# Side-chain replacements at a minibinder interface with a protein-tyrosine-phosphatase

A site that mixes exposed backbone, hydrophobic side chains and charges requires a binder to cover nonpolar surface without stranding polar groups. The protein-tyrosine-phosphatase from Allisonella posed this problem across a loop and its neighboring helices.

Target sequence: MKSILFVTYGDSFRPPMALYILGHLAKDEGIELAVDSAHVKDGVGEPVTEKAITTLARYGIEGGTEYCSQMEWNMYDIYDFIVYMDDAARWPLFKIIGGDPDDKVHCFSEFMGMKGTIINPELTRDYDLSFKIQKAACEKILELIRGTRNE

Starting minibinder: MASNISTADDGVAYLSKKYPGKTVAELIAIFKESSDDSPDVLWAYNLVKQRVAREEQERKKKKKKGGKKKR

Structure prediction before any mutation:
Amino acid sequence: MKSILFVTYGDSFRPPMALYILGHLAKDEGIELAVDSAHVKDGVGEPVTEKAITTLARYGIEGGTEYCSQMEWNMYDIYDFIVYMDDAARWPLFKIIGGDPDDKVHCFSEFMGMKGTIINPELTRDYDLSFKIQKAACEKILELIRGTRNE
Amino acid sequence: MASNISTADDGVAYLSKKYPGKTVAELIAIFKESSDDSPDVLWAYNLVKQRVAREEQERKKKKKKGGKKKR
């Protein structure tokens, strides 16, 4: 069973949404995954935002009251993949874990063949675009977990 | 790393080829009614909308200070 950690600097929208989307897609295909969310900003985690829950519901996906954990150094060994979703998270993440000797850390956009930060609907108010981008990336993540190799 | 869409300018160019003769504002409006969820389309809108949002925030900062000199 593979394990994946989604990380942003500190929002409670993007990492939980990716968690629920990937969990839903994996369940539909009978693939066992452990998926968690975290933030690199110091602080207590926040529950999934109401906007994330309602957006997920419009697409038939159940959201819950999961919390983003505070990212800690010992979490590096727990997960097979650590995926940051925004550029602001990258440097603080590496400060926390000290390095990436096992090549576990990935940028979320790389799964779409792209580079950069995915949309933050707190700024743009475009919740549907955020969902659609995250779904497309989660589909690619699931393809890689199934062992589909593209050399 | 064969992405053709890495900047907001690339995003506008991609969308303008798909929807000729449209302003950036018109391209954004088309997305609200579009059902095209291909990764290139989604990523183009991702970059364009983020730049528009950042430019709006920067304009508000300058308006707050009345055109204070840049750094």

All structures and changes in binding came from computation, not experiment. Each variant was built on the best design so far, called the reference, and compared with it.

Initially, the binder's third helix supplied most of the interface. Its W43 lay against target S109, M114, G116 and I118, its N46 and Q50 hydrogen-bonded to the target loop's backbone, and its L42 touched target K132 and I133. Salt bridges joined binder D37 to target K132 and binder K49 to target D126.

## The N-terminal loop and the third helix

The variant carrying A2F and S6R came out ahead in the prediction. Neither original residue had touched the target consistently. F2 now lay against target E110, G113, M114 and K115, R6 reached target K115, and binder S3 formed a backbone hydrogen bond with target G113. The larger side chains plausibly anchored a loose terminus, although their contributions were not separated. Both entered the reference.

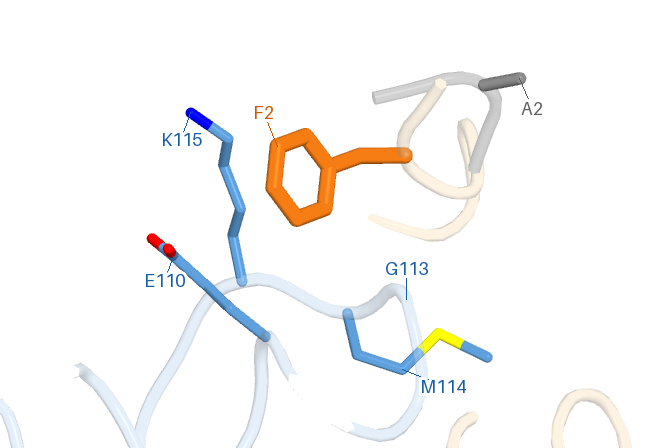
A2F beside target E110, G113, M114 and K115, with the old side chain in gray, the new one in orange and target residues in blue. These views use one predicted model apiece and draw its polar contacts as dashes; a bond that most other predictions lack is treated as absent in the text.

With R6H and L42P, predicted affinity decreased sharply. R6 had touched target K115, and L42 target K132 and I133, but the variant could not be placed reliably. Proline lacks a backbone amide hydrogen and may have disrupted the third helix. Neither replacement was kept.

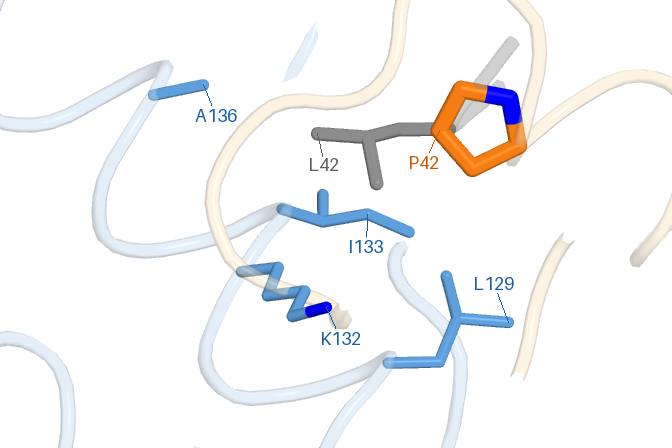
L42P superimposed on the reference pose, near target L129, K132, I133 and A136.

S3K with W43F came out behind in the prediction and was discarded. K3 only grazed the target loop, without serine's backbone bond to G113. F43 kept target S109, M114 and K115 but lost G116 and I118, suggesting that the smaller ring could not span the surface covered by the indole. Either loss could have mattered.

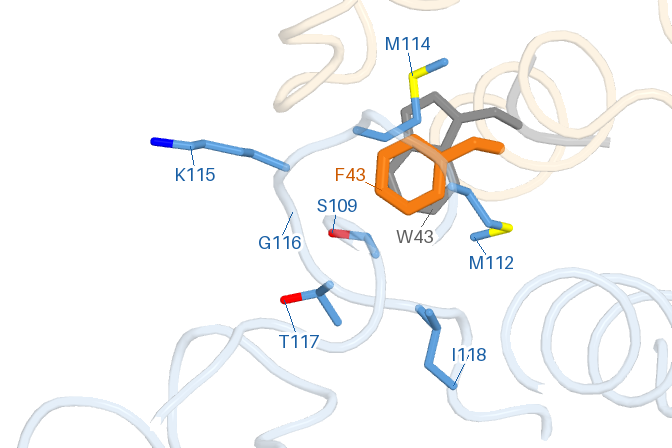
W43F with target S109, M112 and M114 through I118.

Combining F31I, L42T and K49L decreased predicted affinity, so the reference stood. Position 31 lost target L129, while T42 retained leucine's partners. L49 touched target T124 and D126 but could not reproduce lysine's salt bridge. Removing that charge partner may have been costly, despite a new hydrogen bond from binder Y45 to target D126.

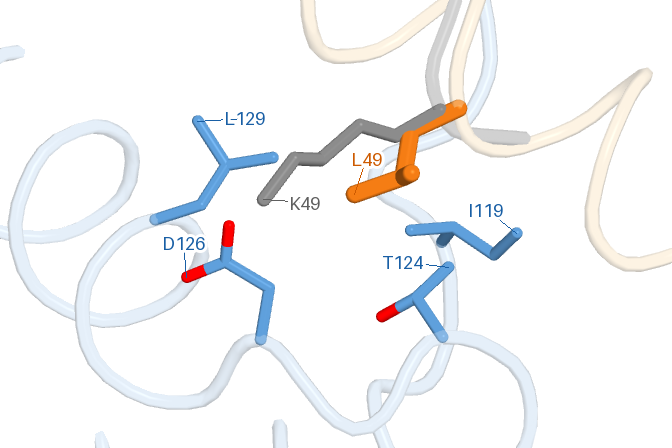
K49L with target I119, T124, D126 and L129.

## The nonpolar surface around target M114 and I133

F2H and L42W left predicted affinity about the same and were not adopted. H2 merely brushed target G113, giving up phenylalanine's broad contact, whereas W42 added target L129 to K132 and I133. A gain at one position may have offset a loss at the other.

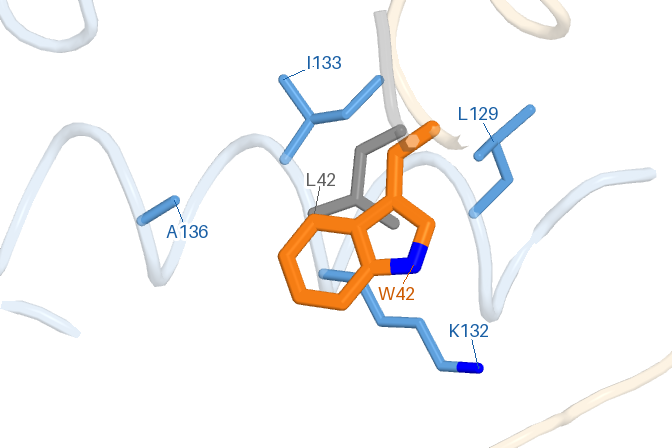
L42W beside target L129, K132, I133 and A136.

The pairing of F2N and L42M fell behind the reference in the prediction. The small, polar N2 made only glancing contact with target G113 and M114, and binder S3 lost its backbone bond. M42 exchanged target I133 for L129. A loosened terminus was a plausible cause, though not an isolated one, and the pair was dropped.

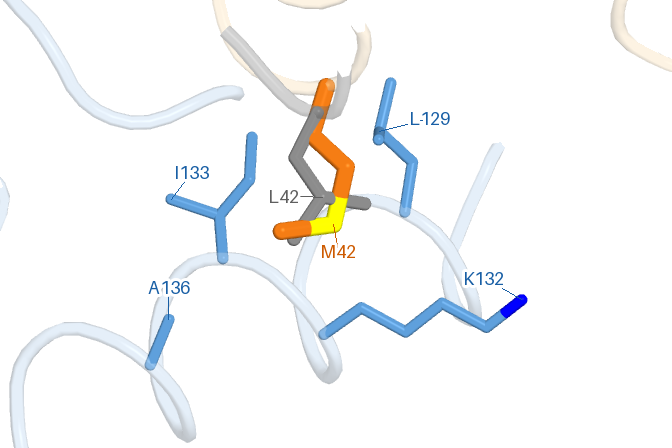
L42M beside target L129, K132, I133 and A136.

For D40T, W43F and R54T, predicted affinity decreased, and none was retained. F43 held only target M114, and binder N46 and Q50 lost their hydrogen bonds to the target T117 backbone. Both threonines scarcely reached the target. The smaller ring again appeared to support the loop less well.

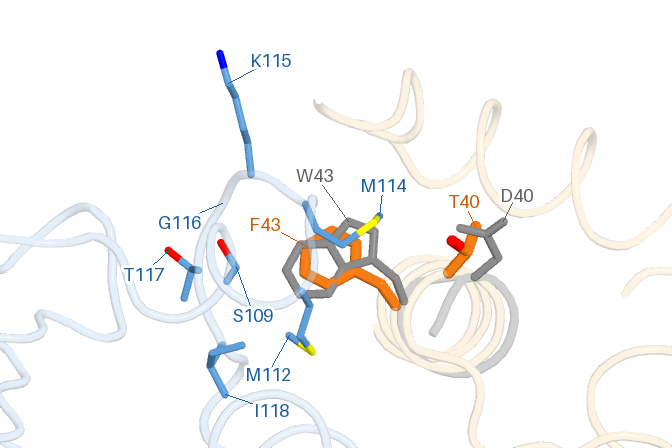
W43F and D40T with target S109, M112 and M114 through I118.

L42W together with W43Y came out far behind in the prediction and was set aside. No dependable binding geometry emerged, so contacts could not explain the result. Because L42W had been tolerated alongside F2H, suspicion fell on tyrosine at position 43 or on the combination of adjacent aromatic replacements.

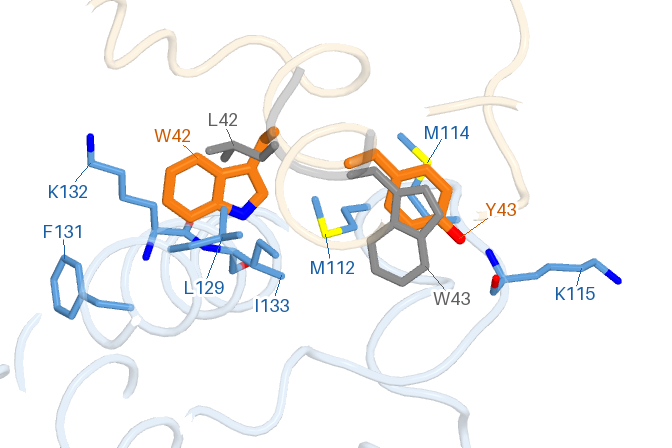
W43Y and L42W overlaid on the reference pose, near target M112, M114, K115, L129, K132 and I133.

A variant bearing F31H, L42A and R54V showed decreased predicted affinity, leaving the reference in place. H31 still touched target L129, and V54 hardly engaged the target. A42 lost target K132 and only skimmed L129 and I133, consistent with a methyl group being too short to replace leucine's packing.

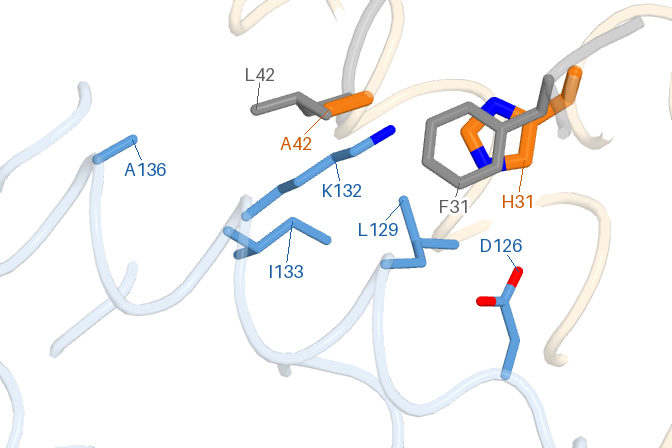
L42A and F31H with target D126, L129, K132, I133 and A136.

F2Y, P39L and W43H produced a large decrease in predicted affinity and were rejected. L39 reached target M112, A136 and K140, where proline had made little contact. However, Y2 kept only target G113, H43 kept only M114, and the hydrogen bonds to target T117 disappeared. The added packing apparently could not compensate for a poorer fit along the loop.

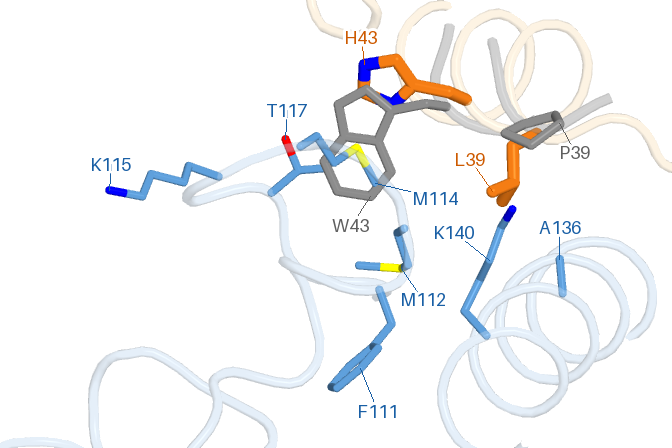
W43H and P39L near target M112, M114, T117, A136 and K140.

The prediction placed F31N with L42F behind the reference, which was retained. N31 had only marginal contact with target L129, where phenylalanine had packed. F42 traded target I133 for L129, and binder D37 stopped packing against target K132. Extra bulk at position 42 thus did not ensure a better fit.

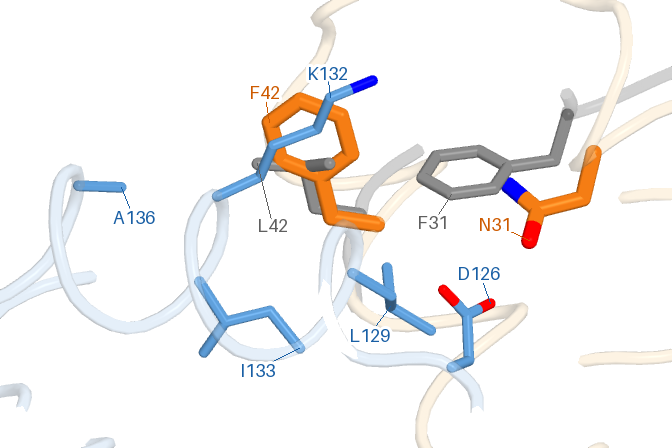
L42F and F31N with target D126, L129, K132, I133 and A136.

## The target loop backbone and the D126 edge

Predicted affinity was essentially unchanged by D40T and Q50E, which were not carried forward. T40 rested more firmly on target M114 than aspartate had. E50 still touched target I119 but, lacking glutamine's amide donor, lost the hydrogen bond to T117. That bond seemed dispensable, or was offset by new packing.

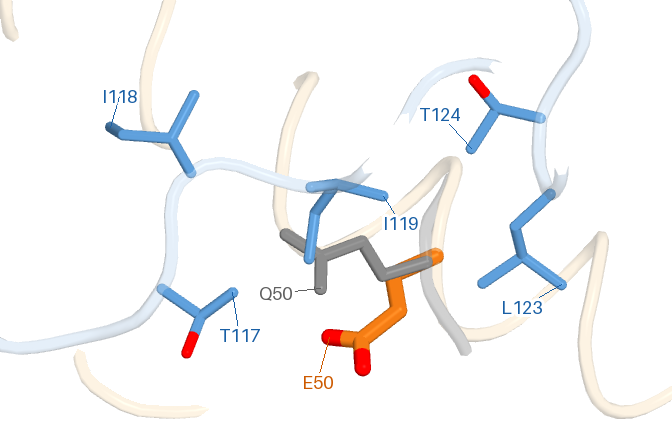
Q50E beside target T117, I118, I119, L123 and T124.

Q50A with A53S came out about level in the prediction, so the reference stayed. A50 kept target I119 without bonding to T117, while S53 preserved alanine's contacts and added a hydrogen bond to the target L123 backbone. Position 50 again appeared tolerant.

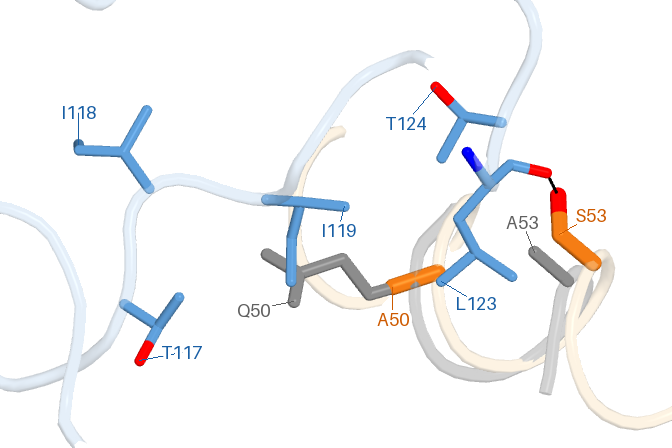
Q50A and A53S with target T117, I118, I119, L123 and T124.

After F2V, P39I and W43V, predicted affinity decreased steeply, and the variant was discarded. V2 had no persistent contact, V43 retained only target M114, and binder N46 lost its bond to target T117. I39 packed against target M112 and A136, but the short valines probably left too much of the loop uncovered.

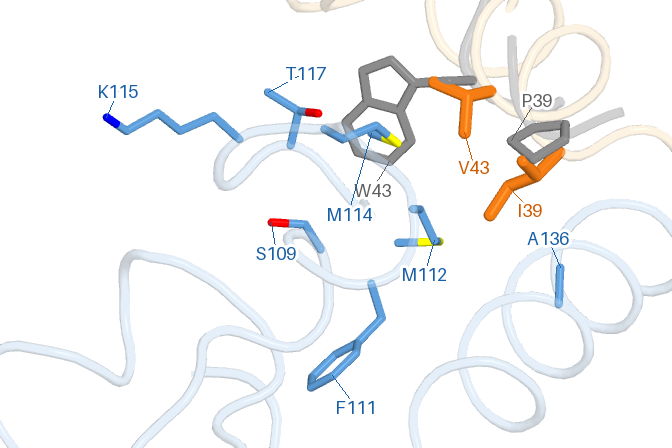
W43V and P39I near target S109, M112, M114, T117 and A136.

N46Q and K70P increased predicted affinity, and both joined the reference. Q46 preserved asparagine's hydrogen bonds to the backbone of target T117 and I119 and additionally touched L129. Binder W43 gained target M112, while binder Q50 lost its T117 bond. Position 70 had no steady contact before or after, making the longer amide at position 46 the likelier contributor.

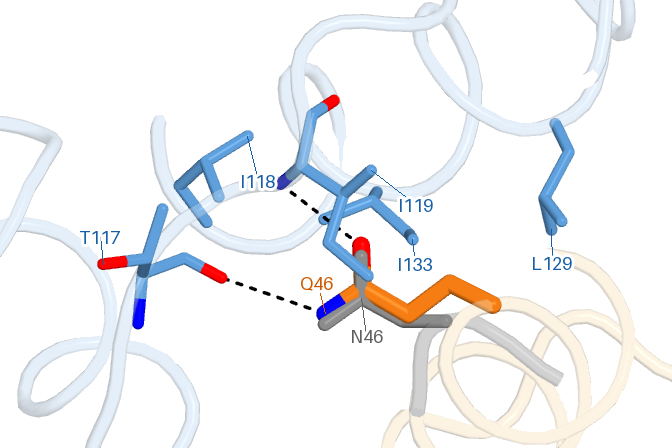
N46Q with target T117, I118, I119, L129 and I133.

The combination of Y45L, K49Q and Q50E came out ahead of this new reference in the prediction and was adopted. L45 kept target L129 and E50 kept target I119, although binder F31 lost L129. Q49 hydrogen-bonded to target D126 and touched T124, while binder K32 took over the salt bridge formerly made by K49. This fuller pairing of the carboxylate could explain the contrast with the K49L variant, but no replacement was tested alone.

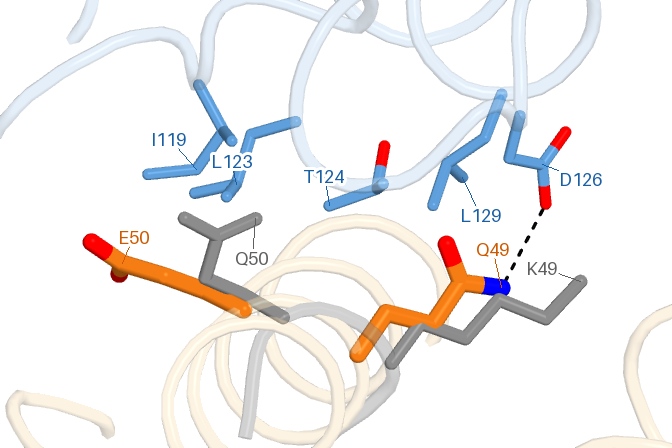
K49Q and Q50E with target I119, L123, T124, D126 and L129.

## The assembled interface

The best design carried A2F, S6R, Y45L, N46Q, K49Q, Q50E and K70P, and came out far ahead of the start in the prediction, with a confidently modelled interface.

Final sequence: MFSNIRTADDGVAYLSKKYPGKTVAELIAIFKESSDDSPDVLWALQLVQERVAREEQERKKKKKKGGKKPR

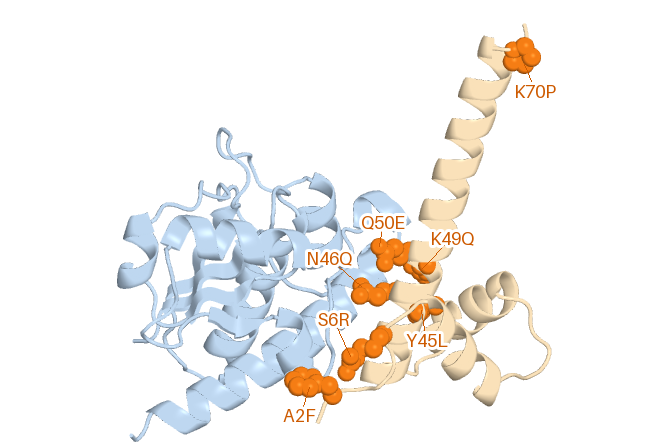
The final complex, with the target in pale blue, the binder in pale orange and side chains that differ from the start as orange spheres.

Although replacements were always made in groups, the predictions consistently favored tryptophan at binder position 43, spread across the target loop around M114. They also favored phenylalanine at position 2, accompanied by S3 and R6, and an amide, preferably glutamine, at position 46 to bond with the backbone of target T117 and I119. Leucines at positions 42 and 45 suited the nonpolar surface of target L129 and I133, while binder Q49 and K32 gave target D126 polar and charged partners. Position 50 was permissive.

The predictions argued against smaller side chains at position 43, proline or small residues at position 42, and a nonpolar residue at position 49. Added packing from position 39 did not rescue variants that had given up F2 and W43.